# Minibinder edits against Cryptosporidium alpha N-terminal protein methyltransferase 1

The target was alpha N-terminal protein methyltransferase 1 from Cryptosporidium.

Target sequence: MMETDNGRILCRSEEIWEKQPSTNEGMLDGFIHIHEIDIDNSTYFIETLKKRLCMKKDELFEYGVDAGCGIGRVTPNLMKHCKKMDLNEPILKHLTVAKKNNPDCIELIHSKLQDFNPANGRYDFIWIQWALQYLSDDEFVDLLIRIRNSFDNCNETSANRTKRVVCIKDNADSYEDEVDPIDGSIIRTEESFLEIFKRANYKCILKMEQTFLPSSFKPIISFAIVPCE

Starting minibinder: DLFEVFLEVLGLEYLLEIYEIVKEEYVEDVAREKGLDLDNPEDLAEAEEEAYNIFRLEVIKEIQKKYSDEEWMKIIRPVFEEQRAQQ

The two are predicted to dock like this:
């Protein structure tokens, strides 16, 4: 496969959007609507998740991270639901733009997801959107284990941290994993995601397919997962 | 809710009335699949929410079948404009 998947297409839209913010309502009309659809789906997902976690409508997560945030396209929406937010991105140039676009974010974490190792108890909300395609299954499991360890080792005086959740949004192929023969990136099936969550000892508490995107898009699924134990 | 605005713009609001008729079946199917106890209020709320999301997805996909991607984007643009106007 020479061309990128729909997730990669949206990532390219993100770069165009960020470089030309003054033209959001003009030249990029098609990309603006796709962005709006994506953000609306994320908002609906997060609001549903809050209900599933027994959170009040206006209750915020204490501390989130946009992991693999790119240029920070979705970060403003996530910040509506978190008191504090960090940014993680392996490409320094993109991380610099993400901070410029999100000046109220607190820490910038310049690392690959394979090396992302959250401090114990720092986050109760981890968002990973279209950032897992370059991780092998083993690397993905290892990432989730490191995150779970950060949840498990937190101070018990923060017992309200039952809200500790990992949210993943990605393309989910209907039939089988697709591996790009050139760069090794992976479009996973929904079943592959669920098997990885099981290997990392997580329970999926919410799964929603994204709606309103053109039908030529591969399915995009959002998962909310929590440690089993 | 963007789905409700979508139905309003398309003149298909009656589908929400149809959902109320078939809701019990959707909820029972979710409960069976996920092992939820419908006598437990938290499980009932979860099953009801999931059932509605399944209905939303099915309706959107069924309507979408009749349109090309280009036609679909023309349909969706007014829906977002209407949602913003209602806020």
């Amino acid at each position: 496969m020479m061309e990128t998947d729909n997730g990669r297409i949206l990532c390219r839209s993100e770069e165009i959007w960020e470089k030309q913010p003054s033209t959001n309502e003009g030249m990029l009309d098609g990309f603006i609507h796709i962005h709006e659809i994506d953000i609306d789906n994320s908002t609906y997902f997060i609001e549903t998740l809050k209900k599933r976690l027994c959170m009040k409508k206006d209750e915020l997560f204490e501390y989130g991270v946009d992991a693999g945030c790119g240029i920070g396209r979705v970060t403003p929406n996530l910040m509506k639901h978190c008191k504090k937010m960090d940014l993680n991105e392996p490409i320094l140039k993109h991380l610099t733009v993400a901070k410029k676009n999100n000046p109220d974010c607190i820490e910038l974490i310049h690392s690959k997801l394979q090396d992302f190792n959250p401090a114990n108890g720092r986050y109760d909300f981890i968002w990973i959107q279209w950032a897992l395609q370059y991780l092998s299954d083993d690397e993905f499991v290892d990432l989730l284990i490191r995150i779970r360890n950060s949840f498990d080792n937190c101070n018990e005086t923060s017992a309200n941290r039952t809200k500790r959740v990992v949210c993943i949004k990605d393309n989910a192929d209907s039939y089988e994993d697709e591996v790009d023969p050139i760069d090794g990136s992976i479009i996973r099936t929904e079943e592959s995601f669920l098997e990885i969550f099981k290997r990392a000892n997580y329970k999926c508490i919410l799964k929603m397919e994204q709606t309103f995107l053109p039908s030529s898009f591969k399915p995009i699924i959002s998962f909310a997962i929590v440690p089993c134990e | 809710d963007l789905f409700e605005v979508f139905l309003e713009v398309l003149g298909l609001e009656y589908l929400l009335e149809i959902y109320e008729i078939v809701k019990e079946e959707y909820v029972e199917d979710v409960a069976r699949e996920k092992g939820l106890d419908l006598d437990n209020p938290e499980d009932l709320a979860e099953a009801e929410e999931e059932a509605y999301n399944i209905f939303r997805l099915e309706v959107i996909k069924e309507i979408q079948k009749k349109y090309s991607d280009e036609e679909w984007m023309k349909i969706i643009r007014p829906v977002f404009e209407e949602q913003r106007a209602q806020q």

No experiments stand behind these structures and binding outcomes; all are computed predictions.

## Trial 1: E50D

When E50D was put into the binder, predicted affinity rose. In binder helix 3, E50 had only grazed target K207, whereas D50 formed a salt bridge with target R52. The shorter side chain apparently placed the same negative charge nearer a useful partner. This variant became the current lead.

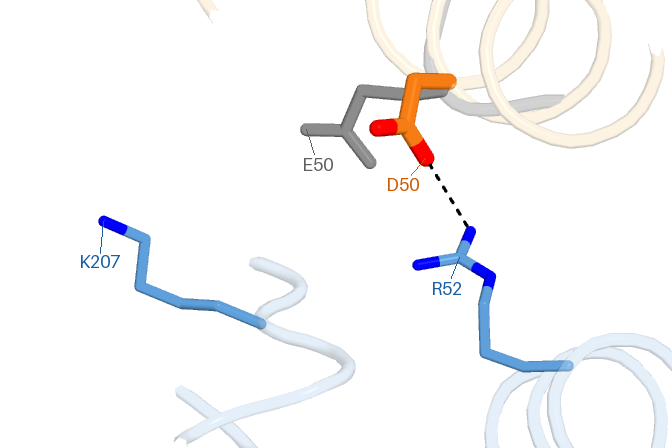
E50D near target R52 and K207, with the old side chain gray, the new one orange and target residues blue. These views use one predicted model apiece and draw its polar contacts as dashes; the text follows the consensus of the predictions, so the two can differ.

## Trial 2: R56V

The R56V edit was predicted to hurt binding. R56, in helix 3, had rested against target Y44, but valine found no lasting partner. Several contacts shifted elsewhere, including a new hydrogen bond from binder Q83 to target D40. Valine was probably too short to reach the tyrosine, and the edit was dropped.

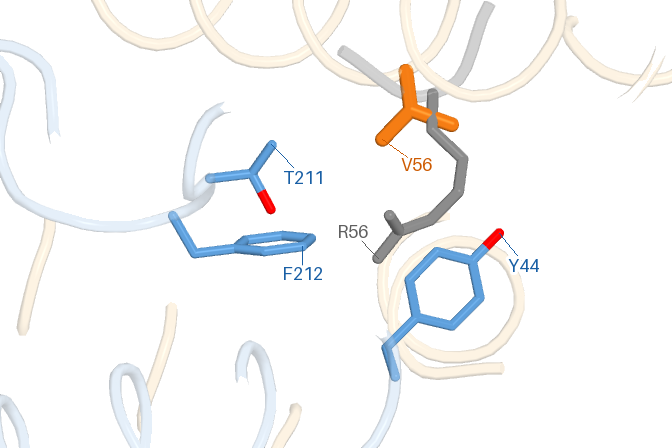
R56V with target Y44, T211 and F212.

## Trial 3: F3N+D50W+R84H

With F3N+D50W+R84H, the binder fell far short of the current lead in predicted binding. It could not be placed reliably on the target, so its new contacts were unknown. Previously, binder F3 had brushed target F212, while D50 and R84 had formed salt bridges with target R52 and E36, respectively. Removing both charges may have been costly, but no single edit could be blamed. None was kept.

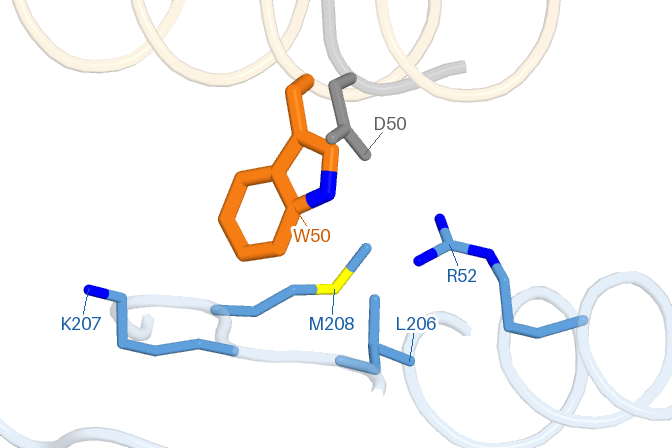
D50W with target R52, L206, K207 and M208.

## Trial 4: R77K

As a variant of the current lead, R77K was predicted to be about equally effective. In helix 4, lysine still lay against target H33 but lacked arginine's hydrogen bond to it, suggesting that this bond contributed little. The current lead was unchanged.

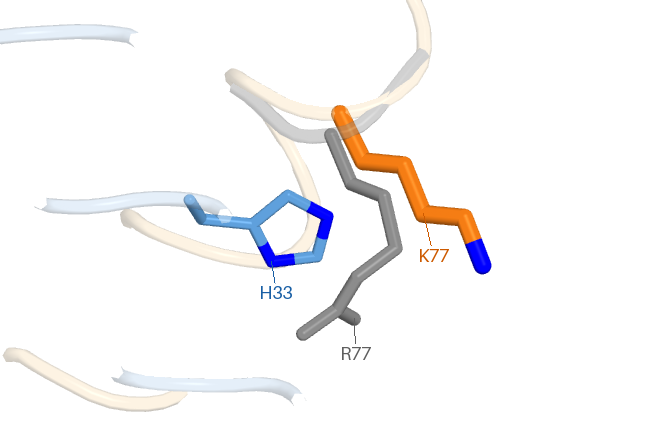
R77K beside target H33.

## Trial 5: E49Q+Q86R

Swapping in E49Q+Q86R gave a stronger predicted binder. In helix 3, Q49 stayed against target T48, lost contact with target K51 and replaced a salt bridge to target R52 with a hydrogen bond. Binder position 86, in helix 4, made no consistent contact before or after. A neutral amide may have sufficed because binder D50 already paired with R52, but the contacts did not clearly explain the gain, and neither edit was tested alone. Both were carried forward.

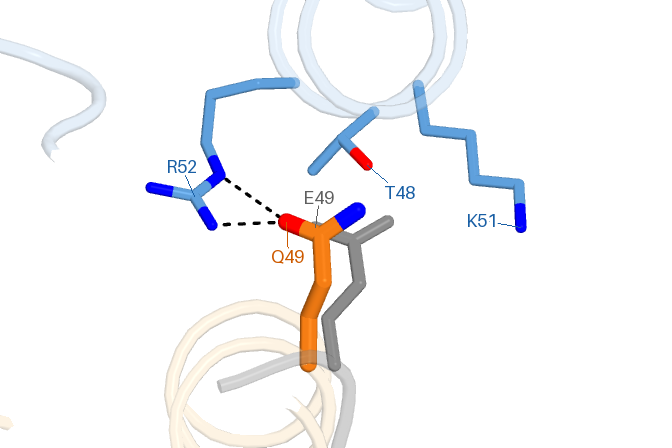
E49Q with target T48, K51 and R52.

## Trial 6: I60V+R77K+F80L

When I60V+R77K+F80L was introduced, computed affinity increased. In helix 3, V60 still touched target F212 but no longer T211. In helix 4, K77 kept the salt bridge to target D29 and contact with H33, without the hydrogen bond. L80 lay against target H33, E36 and I37, where phenylalanine had covered E36, I37 and D40.

Other contacts also shifted, with binder F3, N53 and W72 gaining target F212, M208 and P214, respectively, and a few others disappearing. Smaller side chains may have let the helices settle differently. R77K alone had been neutral, but the individual contributions here were unresolved. All three edits entered the current lead.

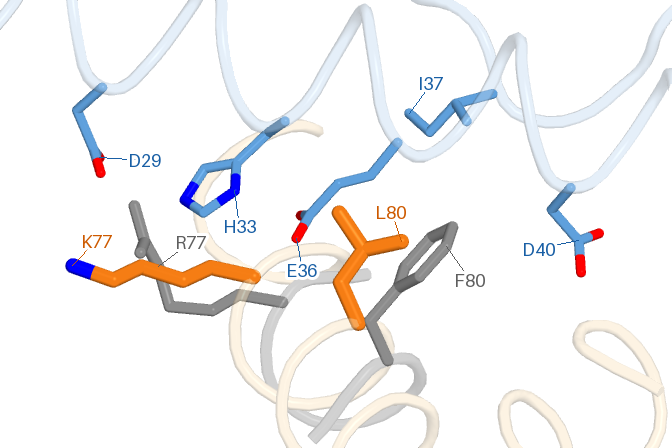
F80L and R77K with target D29, H33, E36, I37 and D40.

## Trial 7: D69L

The D69L edit appeared to harm predicted binding severely. D69, in helix 4, had touched target P214 and hydrogen-bonded to S216 and the backbone of S215 in the same loop. No dependable bound arrangement emerged for the variant. A leucine side chain cannot make those hydrogen bonds, so the edit probably removed an anchor. It was discarded.

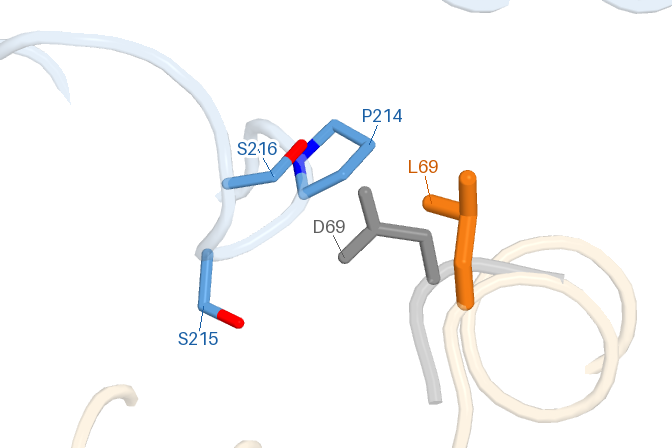
D69L, superimposed on the earlier design's pose, with target P214, S215 and S216.

## Trial 8: L2F+L80Y

With L2F+L80Y, the binder greatly underperformed the current lead in the predictions. In helix 1, F2 retained leucine's contact with target F212 but lost that with D40. Y80 hydrogen-bonded to the backbone of target E36 and I37 and touched D40 instead of H33, while binder D69 lost its bond to the target S215 backbone. The two bulky rings may have displaced the binder enough to outweigh the new bonds. Neither was kept.

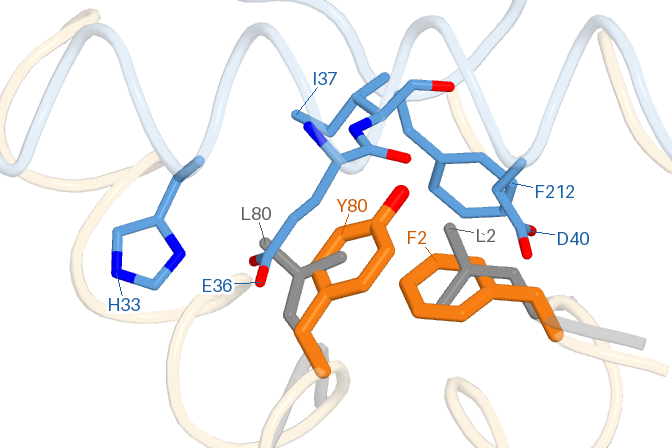
L80Y and L2F with target H33, E36, I37, D40 and F212.

## Trial 9: L2K+L57H

As a variant of the current lead, L2K+L57H was a weaker predicted binder. K2 added a salt bridge to target D40, and H57, in helix 3, hydrogen-bonded to target E209 and T211, which leucine had simply rested against. However, binder K61 lost its salt bridge to E209, and binder Q83 its hydrogen bond to D40. The new polar groups may have competed with existing ones while being costlier to remove from water. The pair was set aside.

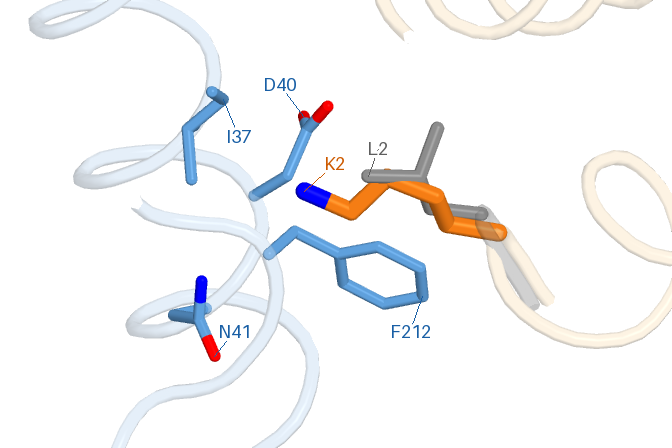
L2K with target I37, D40, N41 and F212.

## Trial 10: F6Y

Swapping in F6Y left the binder weaker in the model. Either ring at this helix 1 position contacted target F212. Elsewhere, binder V60 gained target T211 and binder W72 lost target P214. The added hydroxyl may have suited the nonpolar surroundings poorly, although the contacts gave no firm explanation. F6 was retained.

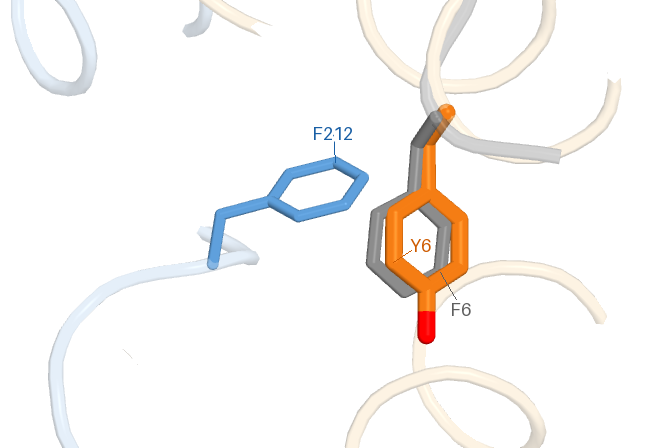
F6Y beside target F212.

## Trial 11: L2V+F3W

When L2V+F3W was put into helix 1, predicted affinity roughly held. V2 kept contact with target D40 and F212 and added a backbone hydrogen bond to D40, while W3 met F212 as phenylalanine had. Hydrophobic cover of F212 seemed to be preserved, and the edits were not adopted.

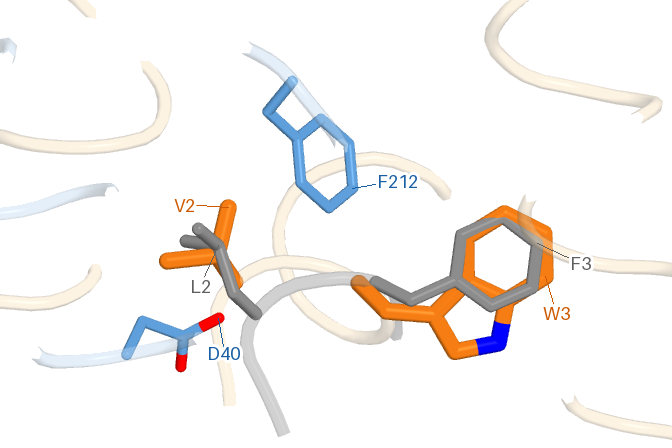
L2V and F3W with target D40 and F212.

## Trial 12: R56S

The R56S edit was computed to weaken binding. Like valine earlier, serine lost the contact with target Y44. Binder Q49 also switched its hydrogen bond from target R52 to Y44, and binder D69 lost its bond to the target S215 backbone. Losses with both a polar and a nonpolar short residue suggested that arginine's reach, or possibly its charge, mattered. R56 stayed.

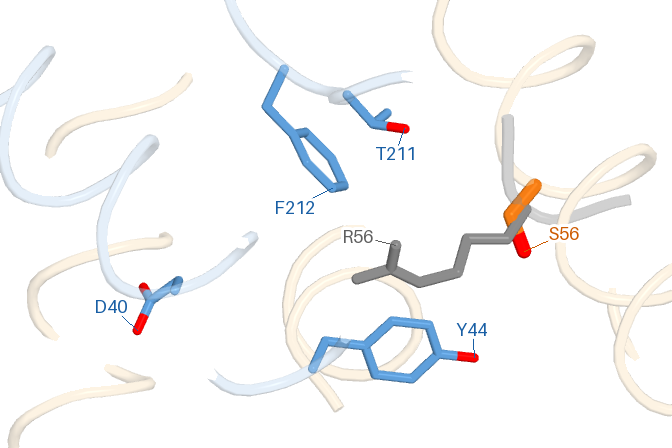
R56S with target D40, Y44, T211 and F212.

## Trial 13: D50E+D69P+M73E

With D50E+D69P+M73E, modelled binding was far poorer than for the current lead. The variant's placement was too uncertain to assign contacts. Beforehand, binder D50 had paired with target R52, D69 had held the target's P214–S216 loop, and M73 had touched target H33 and P214. Proline removed the carboxylate at position 69 and could have distorted helix 4, while E73 put charge at a hydrophobic contact. The result echoed D69L without isolating a cause, and all three edits were dropped.

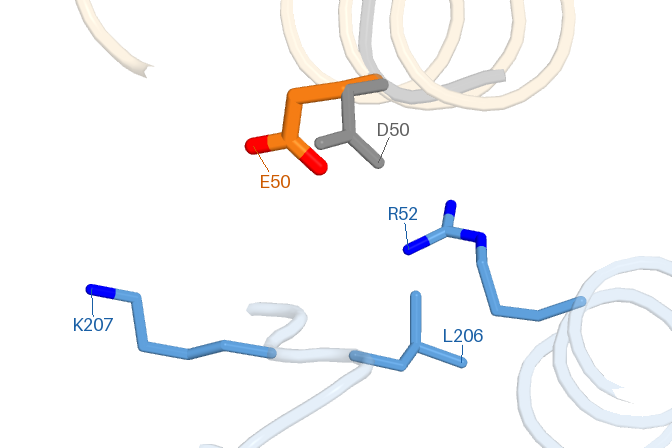
D50E, superimposed on the earlier design's pose, with target R52, L206 and K207.

## Trial 14: Q49E+D50E+N53M

The Q49E+D50E+N53M variant was expected to bind about as well as the current lead. Both restored glutamates formed salt bridges with target R52, although position 49 lost contact with target T48. M53, also in helix 3, kept asparagine's contacts with target Y44 and M208 and added L206. A hydrophobic gain may have offset the reversal of earlier edits, but this was not tested separately. The current lead stood.

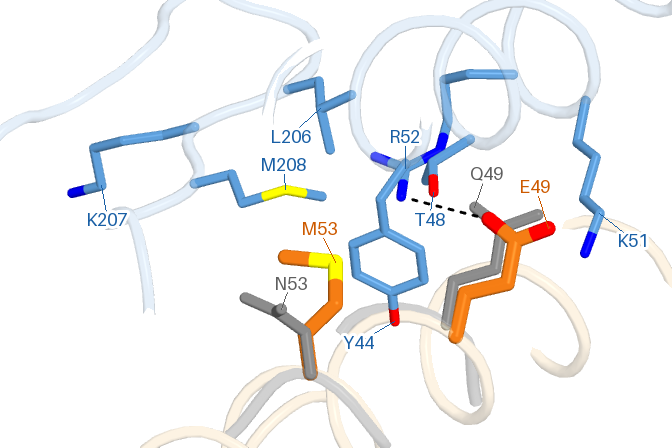
N53M and Q49E with target Y44, T48, K51, R52 and L206–M208.

## Trial 15: N53I

Swapping in N53I produced a stronger predicted binder. Asparagine had touched target Y44 and M208, whereas isoleucine touched only M208. The gain therefore seemed to reflect the kind of contact, with a nonpolar side chain better matched to methionine than an amide. Isoleucine may also have been more favorable within the helix. The edit was kept.

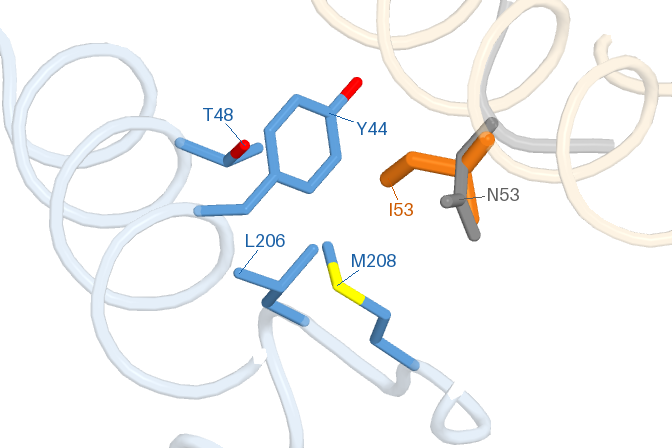
N53I with target Y44, T48, L206 and M208.

## Final design: E49Q+E50D+N53I+I60V+R77K+F80L+Q86R

The trial 15 design was the best overall, with a confidently modelled interface and far better predicted binding than the start.

Final sequence: DLFEVFLEVLGLEYLLEIYEIVKEEYVEDVAREKGLDLDNPEDLAEAEQDAYIIFRLEVVKEIQKKYSDEEWMKIIKPVLEEQRARQ

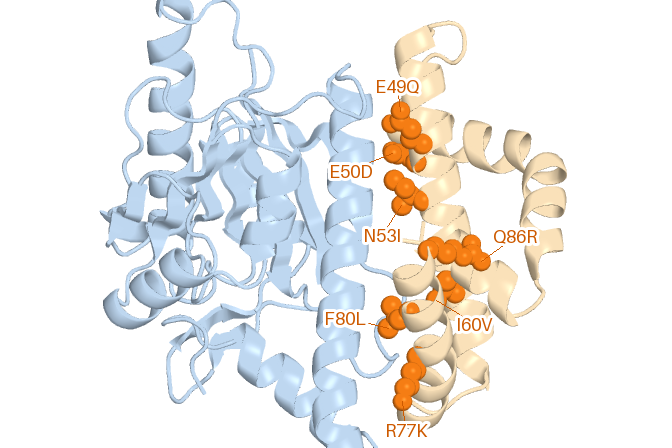
The final complex, with the target pale blue, the binder pale orange and side chains that differ from the start as orange spheres.

## What the predictions favor

The predictions favored hydrophobic cover around target F212, supplied by binder L2, F3, F6, V60 and W72, and an aspartate at binder position 69 to hydrogen-bond with the adjacent S215–S216 loop segment. Along helix 3, they favored a short acid at 50 facing target R52, nonpolar isoleucine at 53 against target M208, and a long arginine at 56 against target Y44. In helix 4, the best design set L80 against target H33, E36 and I37, with basic residues at 77 and 84 pairing with target D29 and E36. Either lysine or arginine served at 77.

The predictions disfavored short residues at binder position 56, loss of D69 and tyrosine at 6. Paired aromatic edits at 2 and 80, and paired polar edits at 2 and 57, also fared poorly: both added hydrogen bonds, but at the expense of established interactions.